The target is a chromo domain-containing protein from rosids.

Target sequence: MKDLSRDESKRAPITVVTAFDKDVEYILADRVIQKRGVPNYTEYLVKWKGLPDSEVSWERGDTLWQFTEHIQQYKDEDATMTS

Starting antibody Fv, numbered sequentially along each chain: VH: EVQLQQSGAELVKPGASVKLSCTASGFTVRFHYMHWVKQRPEQGLEWIGRIFPVIGELKYDPKFQGKATITADTSSNTAYLQLSSLTSEDTAVYYCARGTNMGYWGQGTTLTVSS VL: DIVLTQSQKFMSTSVGDRVSVTCKASQNYGNQVAWYQQKPGQSPKALIYSATSRFSGVPDRFTGSGSGTDFTLTISNVQSEDLAEYFCQQQTPTNVTFGGGTKLEIK

Folding the sequences together gives this model.
């Protein structure tokens, strides 16, 4: 029998330290994702510290729980009006 | 701090093309949405399109496809709007704006297409 | 195609009053709705984003509300400097659309 079921919850990779070694330099943008059958969620465009610009990536807000200060700084800066 | 400085007023003939500029200071255009917006006298605001250089995004309102070309030059930190085949309908003030929520606006450039 | 309708093109009020500027979307494209103020001879100035959130520096007498297709900008305790035109704006993933504007006069 072929069991291809993965645990429905995330399985911690053997390199969990590697996933946490990536650090956020800036949040550049946000967008709301609307898909049928899925609650809306926010993605953030992340510039990673020490990585080239080609490595910017859209990340789900719920995966960025360690970087709430960067997200808040982005929101404050993007929501600053000019005269 | 953050500023968007737009190029000066233009007076052009019908049928010509024009290239308007928006030079940023206090940030790099490479990492931001840069929008262009048209406003005719006694009329509202019309979104033309936007560019996000680092991700290569370029979007236009369908009304401006074929009329407008948006570019950015990261070395000069400048966004551009080129308008082709000008007519009197293109006489307007053109604004650039920055950000997901368009919080920063340039001072506007007046374009007059001679009658 | 999304259309934003501001059904009143002109509104008149008095200092100290409360006024509401309305904006109706032709379809429900979510709550990525913003409000902008434009005084004569000036660039637009951002007031509200995401239907209800104030930009930094915007007085708390400016309040955004609504969801779905119906959105409102309410100005409490109107001041003389609120003489302006007000535009709503909605974003979708591919497009941005402005309402036609509402000019607010202060008696």
């Amino acid at each position: 029998m072929k069991d291809l079921s993965r645990d429905e919850s995330k399985r911690a990779p053997i390199t969990v330290v590697t996933a946490f070694d990536k650090d956020v330099e800036y949040i550049l943008a946000d967008r709301v994702i609307q898909k049928r059958g899925v609650p809306n969620y926010t993605e953030y465009l992340v510039k990673w510290k020490g990585l080239p610009d080609s490595e910017v990536s859209w990340e789900r807000g719920d995966t960025l729980w360690q970087f709430t200060e960067h997200i808040q700084q982005y929101k404050d800066e993007d929501a600053t009006m000019t005269s | 701090e953050v500023q968007l400085q737009q190029s000066g007023a233009e007076l052009v003939k019908p049928g010509a093309s024009v290239k308007l500029s928006c030079t940023a200071s206090g940030f790099t255009v490479r990492f931001h949405y840069m929008h262009w917006v048209k406003q005719r006298p006694e009329q509202g605001l019309e979104w033309i399109g936007r560019i996000f250089p680092v991700i290569g995004e370029l979007k236009y309102d369908p009304k401006f496809q074929g009329k407008a070309t948006i570019t950015a030059d990261t070395s000069s930190n400048t966004a551009y709007l080129q308008l082709s085949s000008l007519t009197s309908e293109d006489t307007a003030v053109y604004y650039c704006a920055r950000g997901t929520n368009m919080g920063y606006w340039g001072q506007g450039t007046t374009l007059t297409v001679s009658s | 195609d999304i259309v934003l309708t501001q059904s009143q093109k002109f509104m008149s009020t008095s200092v100290g009053d409360r006024v509401s500027v309305t904006c109706k979307a032709s379809q429900n494209y979510g709550n990525q709705v913003a409000w902008y103020q434009q005084k004569p001879g000036q660039s637009p100035k951002a007031l509200i984003y995401s239907a209800t959130s104030r930009f930094s520096g915007v007085p708390d007498r400016f309040t955004g509300s609504g969801s779905g297709t119906d959105f409102t900008l309410t100005i409490s305790n109107v001041q003389s400097e609120d003489l302006a035109e007000y535009f709503c704006q909605q974003q979708t993933p591919t497009n941005v659309t402005f309402g036609g504007g509402t000019k607010l006069e202060i008696k």

Every structure and binding outcome here comes from a computed prediction of the interface, not from measurement.

In trial 1, heavy Ile55→Val + heavy Thr100→Pro + light Tyr29→Gly + light Ser56→Asp is predicted to strongly disfavor binding relative to the starting design, which is retained. The variant cannot be placed reliably on the target, so its contacts are unknown. Beforehand, heavy Thr100 rests against target Asp30, hydrogen-bonds to target Tyr74 and bonds through its backbone to target Asp78. Proline has neither a hydroxyl nor a backbone NH, which makes it a plausible cause, although no replacement is isolated.

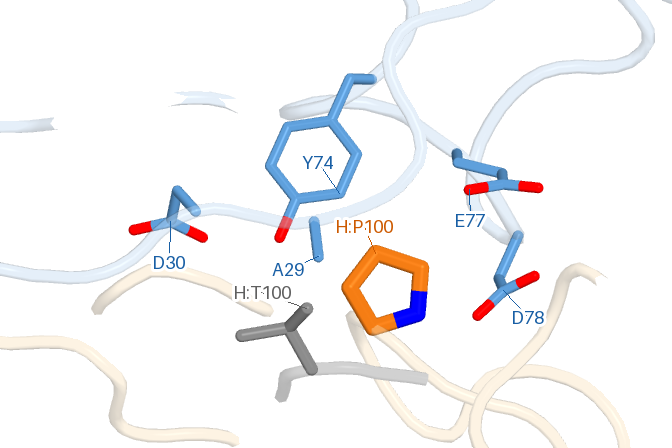
Heavy Thr100→Pro is shown with the old side chain in gray, the new one in orange, and target Ala29, Asp30, Tyr74, Glu77 and Asp78 in blue. Here and below, any dashes link polar atoms that lie close in one sampled model; the text goes by what most predictions agree on, which may be fewer bonds.

Trial 2 examines light Pro93→Ile, and the prediction is enhanced binding. The proline, in CDR-L3, has no lasting contact with the target, whereas isoleucine lies against target Arg31. The branched hydrocarbon probably gains by covering the nonpolar stem of the arginine. This variant becomes the best design so far.

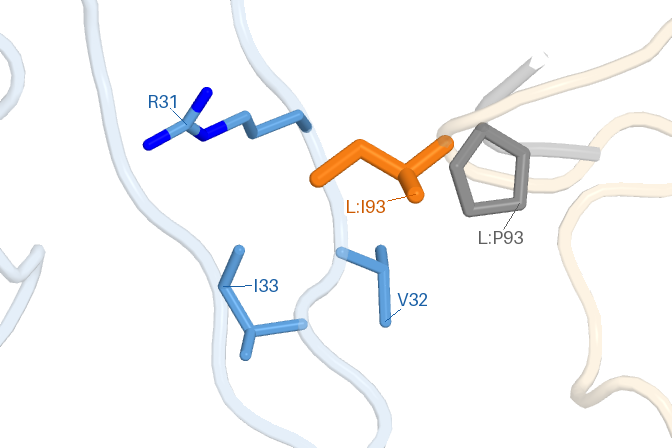
Light Pro93→Ile is shown with target Arg31, Val32 and Ile33.

When heavy Gly99→Ser is modeled in trial 3, the complex is destabilized, and the replacement is dropped. This CDR-H3 glycine only grazes target Asp78. Serine adds a hydrogen bond to that residue, but neighboring heavy Thr100 loses its packing against target Asp30. The new bond apparently does not repay the disturbance to the loop.

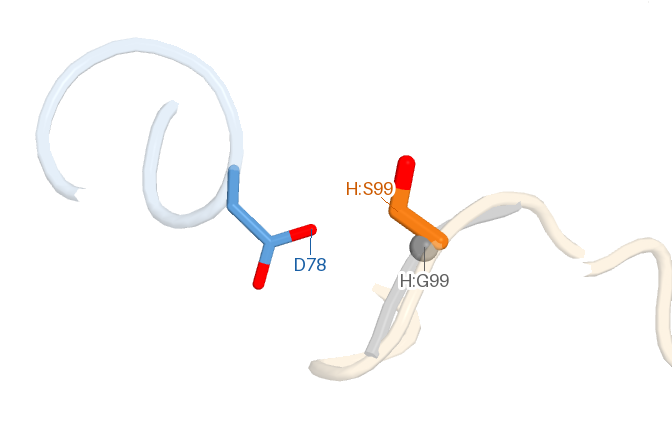
Heavy Gly99→Ser is shown beside target Asp78.

In trial 4, the predicted interface for heavy Phe31→Lys + heavy Val54→Ile + heavy Thr100→Ile + light Thr92→Gly is far worse than that of the best design so far. No dependable bound structure emerges, and the set is discarded. Isoleucine keeps the branching of heavy Thr100 but lacks a hydroxyl to offer target Tyr74. That loss may contribute, but it cannot be separated from the other changes.

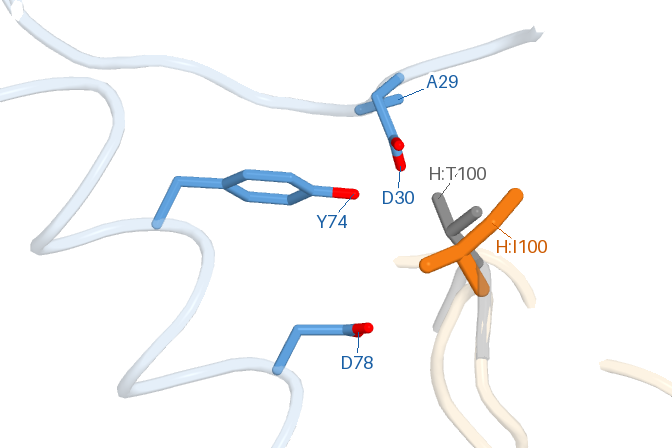
Heavy Thr100→Ile is shown with target Ala29, Asp30, Tyr74 and Asp78.

In trial 5, heavy Gly99→Ser + heavy Tyr104→Asp + light Phe55→Val + light Thr92→Asn is predicted to strongly disfavor binding and is not kept. Its binding position is too uncertain to assign contacts. Before the change, heavy Tyr104 lies against target Thr80 and Thr82, and light Phe55 against target Ala79. Removing both rings plausibly strips support from the target's C-terminal segment, on top of a serine replacement that is already unfavorable alone.

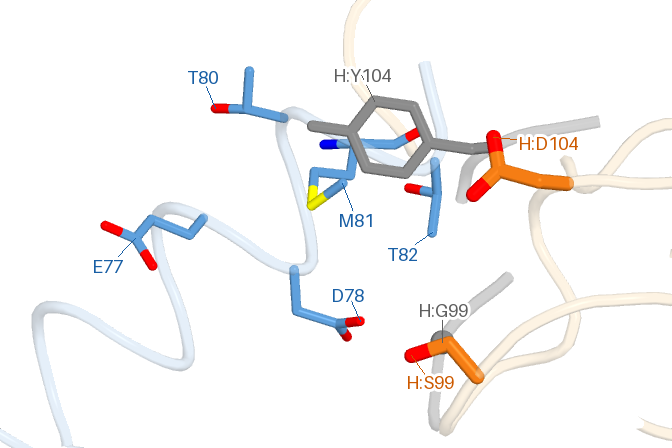
Heavy Tyr104→Asp + heavy Gly99→Ser is shown with target Glu77, Asp78, Thr80, Met81 and Thr82.

Trial 6 examines heavy Val54→Ile + heavy Asn101→Arg, and the prediction is enhanced binding. Heavy Asn101 in CDR-H3 hydrogen-bonds to target Asp78. Arginine preserves the backbone bond, forms salt bridges with both target Asp30 and Asp78, and packs against target Asp78 and Ala79. A long, positively charged side chain is well suited to this pair of carboxylates. In CDR-H2, heavy Ile54 keeps the valine's contact with target Asp53 and also reaches target Leu28 and Val56, while heavy Phe31 loses touch with target Asp53. Either replacement could account for the gain, and both are carried forward.

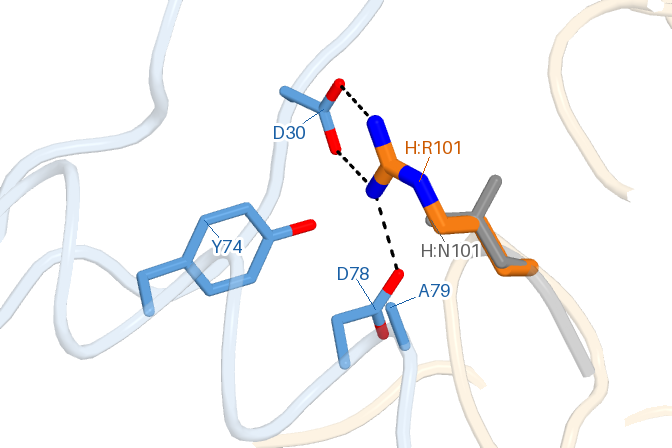
Heavy Asn101→Arg is shown with target Asp30, Tyr74, Asp78 and Ala79.

When heavy Arg30→Lys + heavy Phe31→Lys + light Gln91→Ser + light Ile93→Val is modeled in trial 7, the stability of the complex is essentially unaffected. In CDR-H1, heavy Lys30 preserves the salt bridge to target Asp53, while heavy Lys31 still covers target Leu28 and adds a hydrogen bond to target Tyr26. Light Val93 holds target Arg31 but not Ile33, heavy Phe52 slips off target Leu28, and light position 91 has no steady contact in either form. Small gains and losses seem to cancel, and the best design so far stands.

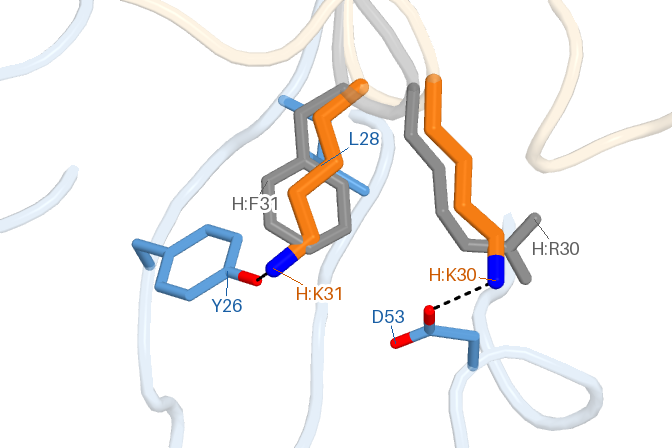
Heavy Phe31→Lys + heavy Arg30→Lys is shown with target Tyr26, Leu28 and Asp53.

In trial 8, the predicted interface for heavy Gly99→Asp is far worse than that of the best design so far, and glycine stays. The replacement puts a negative charge close to target Asp78, and heavy Thr100 loses its contacts with target Asp30, Tyr74 and Asp78. Charge repulsion probably compounds the cost of fitting a side chain here.

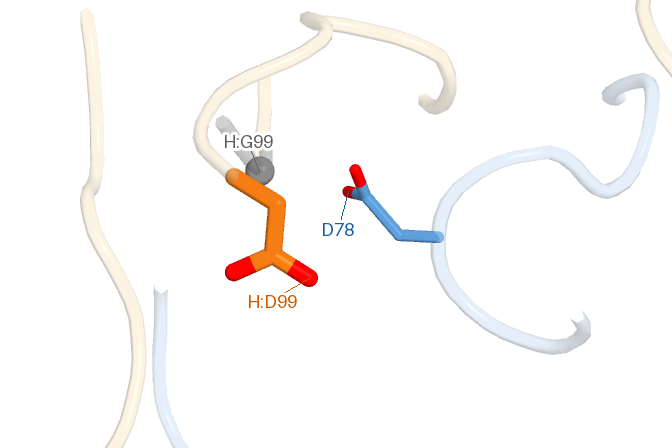
Heavy Gly99→Asp is shown beside target Asp78.

In trial 9, heavy Arg101→Tyr + light Ile93→Met is predicted to disfavor binding and is set aside. Tyrosine hydrogen-bonds to target Asp30 and keeps the backbone bond to target Asp78, but both salt bridges disappear. Methionine touches target Ile33 and gives up target Arg31. New light-chain packing against target Thr80 and Met81 does not compensate. The missing positive charge is a likely cause, though it is not tested separately.

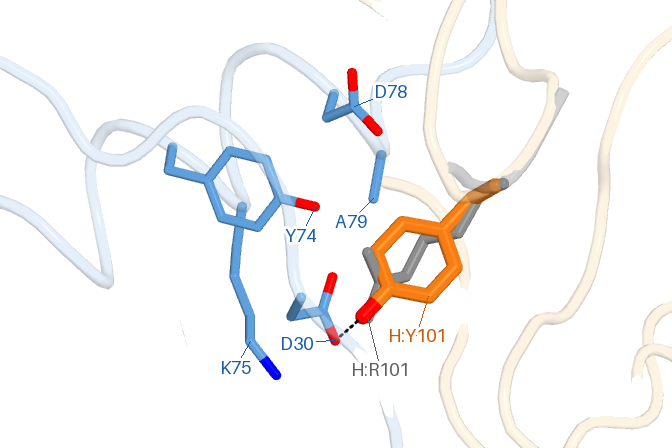
Heavy Arg101→Tyr is shown with target Asp30, Tyr74, Lys75, Asp78 and Ala79.

Trial 10 examines heavy Phe31→Trp + heavy Gly99→Gln + heavy Thr100→Ala + heavy Tyr104→Lys, and the prediction is greatly reduced binding. Tryptophan covers target Leu28 as phenylalanine does. Glutamine bonds to the backbone of target Glu77, but alanine only brushes the threonine's partners, and heavy Arg101 loses its backbone bond to target Asp78. Lysine trades the tyrosine's packing along target Thr80, Met81 and Thr82 for a bond to the Thr82 backbone. The damage appears spread across CDR-H3, and none of these replacements is kept.

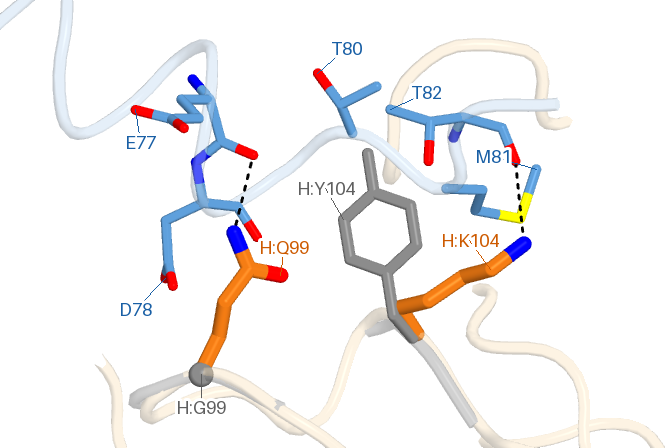
Heavy Tyr104→Lys + heavy Gly99→Gln is shown with target Glu77, Asp78, Thr80, Met81 and Thr82.

When heavy Arg30→Lys + heavy Thr100→Ile + heavy Arg101→His + light Ile93→Val is modeled in trial 11, the complex is strongly destabilized, and the set is rejected. Heavy Lys30 again pairs with target Asp53, but heavy Ile100 and His101 make only glancing contact with target Asp30 and Asp78, and light Val93 scarcely reaches the target. Because the lysine and valine are tolerated in trial 7, the loss of hydrogen bonds and salt bridges from CDR-H3 is the more probable explanation.

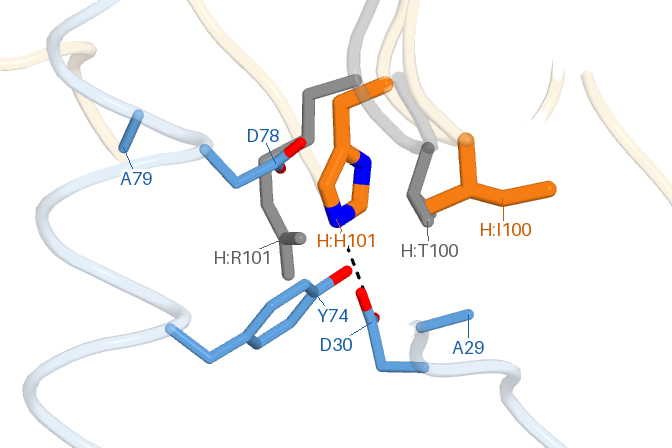
Heavy Arg101→His + heavy Thr100→Ile is shown with target Ala29, Asp30, Tyr74, Asp78 and Ala79.

In trial 12, the predicted interface for heavy Phe31→Leu + heavy Phe52→Leu + heavy Gly56→Asp + light Ser56→Phe is better than that of the best design so far, and all four are carried forward. In CDR-L2, light Phe56 keeps the serine's backbone bond to target Ala79 and adds packing against target Asp76, Ala79 and Thr80. Heavy Leu31 reaches target Tyr26 as well as Leu28, and heavy Tyr104 gains a hydrogen bond to target Thr80. By contrast, heavy Leu52 gives up most of the ring's contact with target Leu28, Ala29 and Leu45, and heavy Asp56 finds no steady partner. Nearby, heavy Ile54 exchanges target Val56 for Lys47, and heavy Ile55 exchanges target Leu45 for Val56. The added aromatic surface on the light chain may drive the gain, but no variant isolates it.

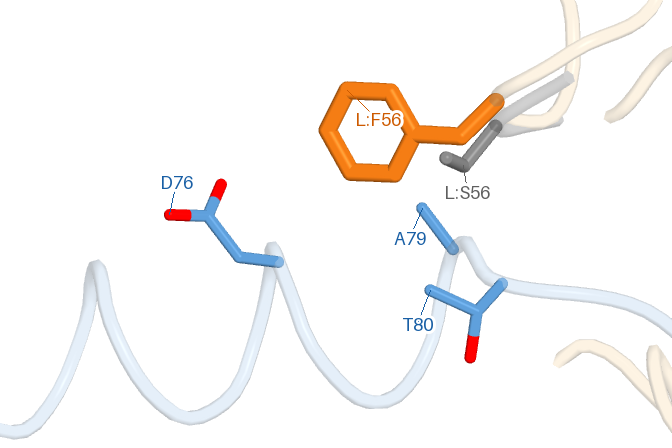
Light Ser56→Phe is shown with target Asp76, Ala79 and Thr80.

In trial 13, light Ile93→Val has a roughly neutral influence on predicted binding. Both side chains rest against target Arg31, which suggests that the smaller branched residue is sufficient for this contact. Isoleucine remains in the best design so far.

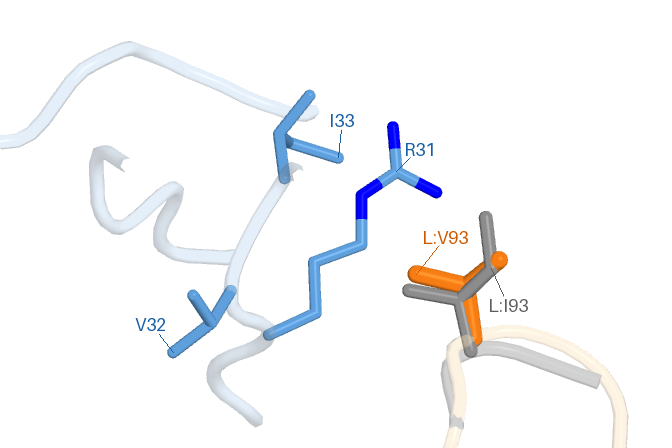
Light Ile93→Val is shown with target Arg31, Val32 and Ile33.

Trial 14 examines heavy Gly99→Lys, and the prediction is greatly reduced binding. Lysine lies against target Asp78, but heavy Arg98 loses a salt bridge to target Glu77, heavy Thr100 comes off target Asp30, and heavy Ile54 comes off target Lys47. Neutral, negative and positive replacements here all disturb heavy Thr100, so the constraint is probably space or backbone shape more than charge. Glycine is retained.

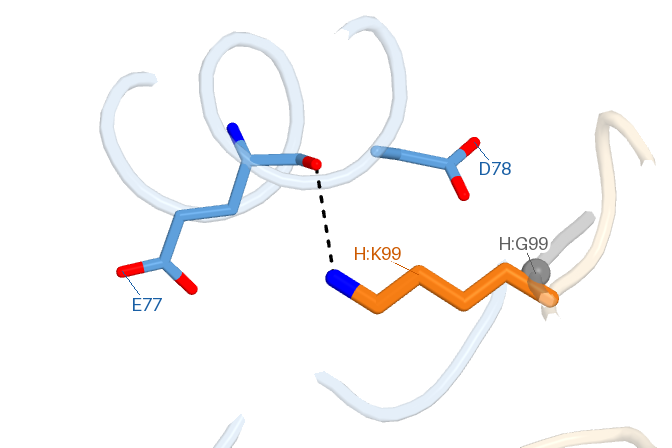
Heavy Gly99→Lys is shown with target Glu77 and Asp78.

When heavy Arg98→Asn + light Tyr49→Phe + light Phe55→Leu + light Phe56→Leu is modeled in trial 15, the complex is destabilized, and the set is dropped. Asparagine loses the arginine's salt bridge to target Glu77 and its hydrogen bond to that residue's backbone. Light Phe49, in the framework, still covers target Ala79. Light Leu55 meets target Thr82 in place of Ala79, Thr80 and Met81, and light Leu56 only skims target Thr80. Heavy Gly103 and Tyr104 also lose hydrogen bonds to this segment. Its looser hold apparently outweighs new CDR-L1 bonds to target Val32 and Gln34.

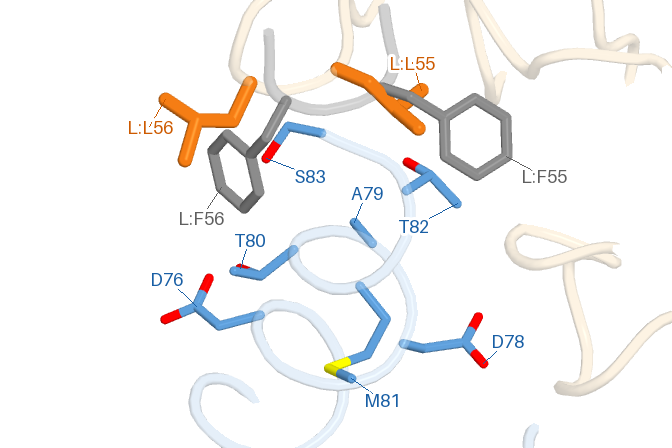
Light Phe55→Leu + light Phe56→Leu is shown with target Asp76 and Asp78 through Ser83.

In trial 16, the predicted interface for heavy Arg98→Thr + light Tyr49→His is worse than that of the best design so far, which stands. Threonine does not engage target Glu77, and histidine keeps little of the tyrosine's contact with target Ala79. Heavy Gly103 and Tyr104 again lose their bonds to target Thr82 and Thr80, respectively. The recurrence suggests that heavy Arg98 helps hold this segment against CDR-H3, although it is never replaced alone.

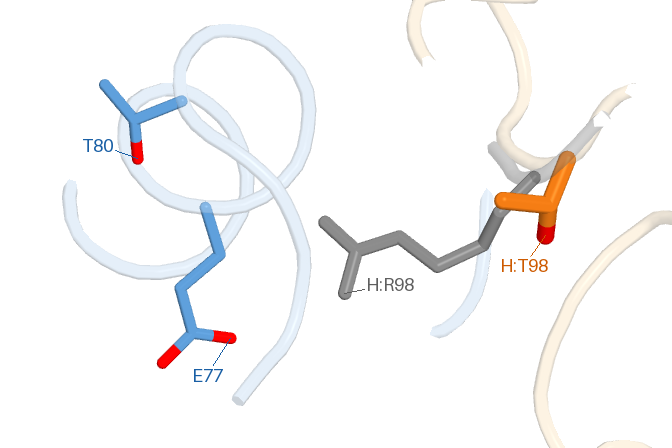
Heavy Arg98→Thr is shown with target Glu77 and Thr80.

In trial 17, light Tyr29→Gln has a roughly neutral influence on predicted binding and is not adopted. Either side chain at this CDR-L1 position only grazes target Gln34. Adjacent light Gly30 loses its backbone hydrogen bond to that residue without evident cost, suggesting that this edge of the interface contributes little.

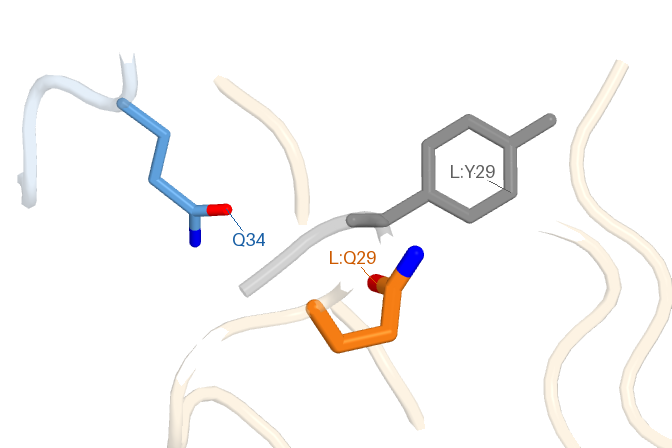
Light Tyr29→Gln is shown beside target Gln34.

The best design overall is that of trial 12, with predicted binding far better than at the start. It carries heavy Phe31→Leu + heavy Phe52→Leu + heavy Val54→Ile + heavy Gly56→Asp + heavy Asn101→Arg + light Ser56→Phe + light Pro93→Ile, and its interface is modeled with confidence.

Final sequence: VH: EVQLQQSGAELVKPGASVKLSCTASGFTVRLHYMHWVKQRPEQGLEWIGRILPIIDELKYDPKFQGKATITADTSSNTAYLQLSSLTSEDTAVYYCARGTRMGYWGQGTTLTVSS VL: DIVLTQSQKFMSTSVGDRVSVTCKASQNYGNQVAWYQQKPGQSPKALIYSATSRFFGVPDRFTGSGSGTDFTLTISNVQSEDLAEYFCQQQTITNVTFGGGTKLEIK

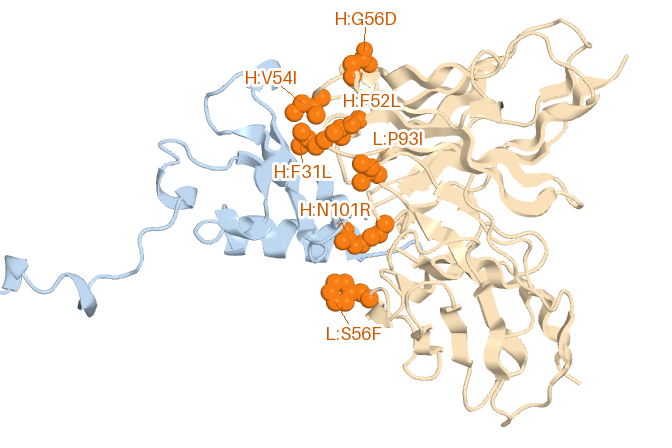
The whole final complex is shown with the target in pale blue, the binder in pale orange and the side chains that differ from the start as orange spheres.

Against this target, the predictions favor a CDR-H3 that meets the acidic surface with positive charge and hydrogen bonds. Heavy Arg98 pairs with target Glu77, heavy Arg101 bridges target Asp30 and Asp78, and heavy Thr100 offers a small polar side chain to target Tyr74, with glycine beside it at heavy position 99. They also favor aromatic residues at heavy position 104 and light positions 49, 55 and 56, which together cover target Ala79 through Thr82. Apart from the glycine, these preferences rest on combined replacements.

The periphery appears more tolerant. Isoleucine or valine at light position 93 suits target Arg31, and arginine or lysine at heavy position 30 pairs with target Asp53. Aliphatic side chains at heavy positions 31, 54 and 55 cover the patch around target Tyr26, Leu28 and Val56. The predictions disfavor every replacement tried at heavy Gly99, even those that add a contact, along with combinations that remove heavy Thr100, either CDR-H3 arginine or the rings lining the target's C-terminal segment.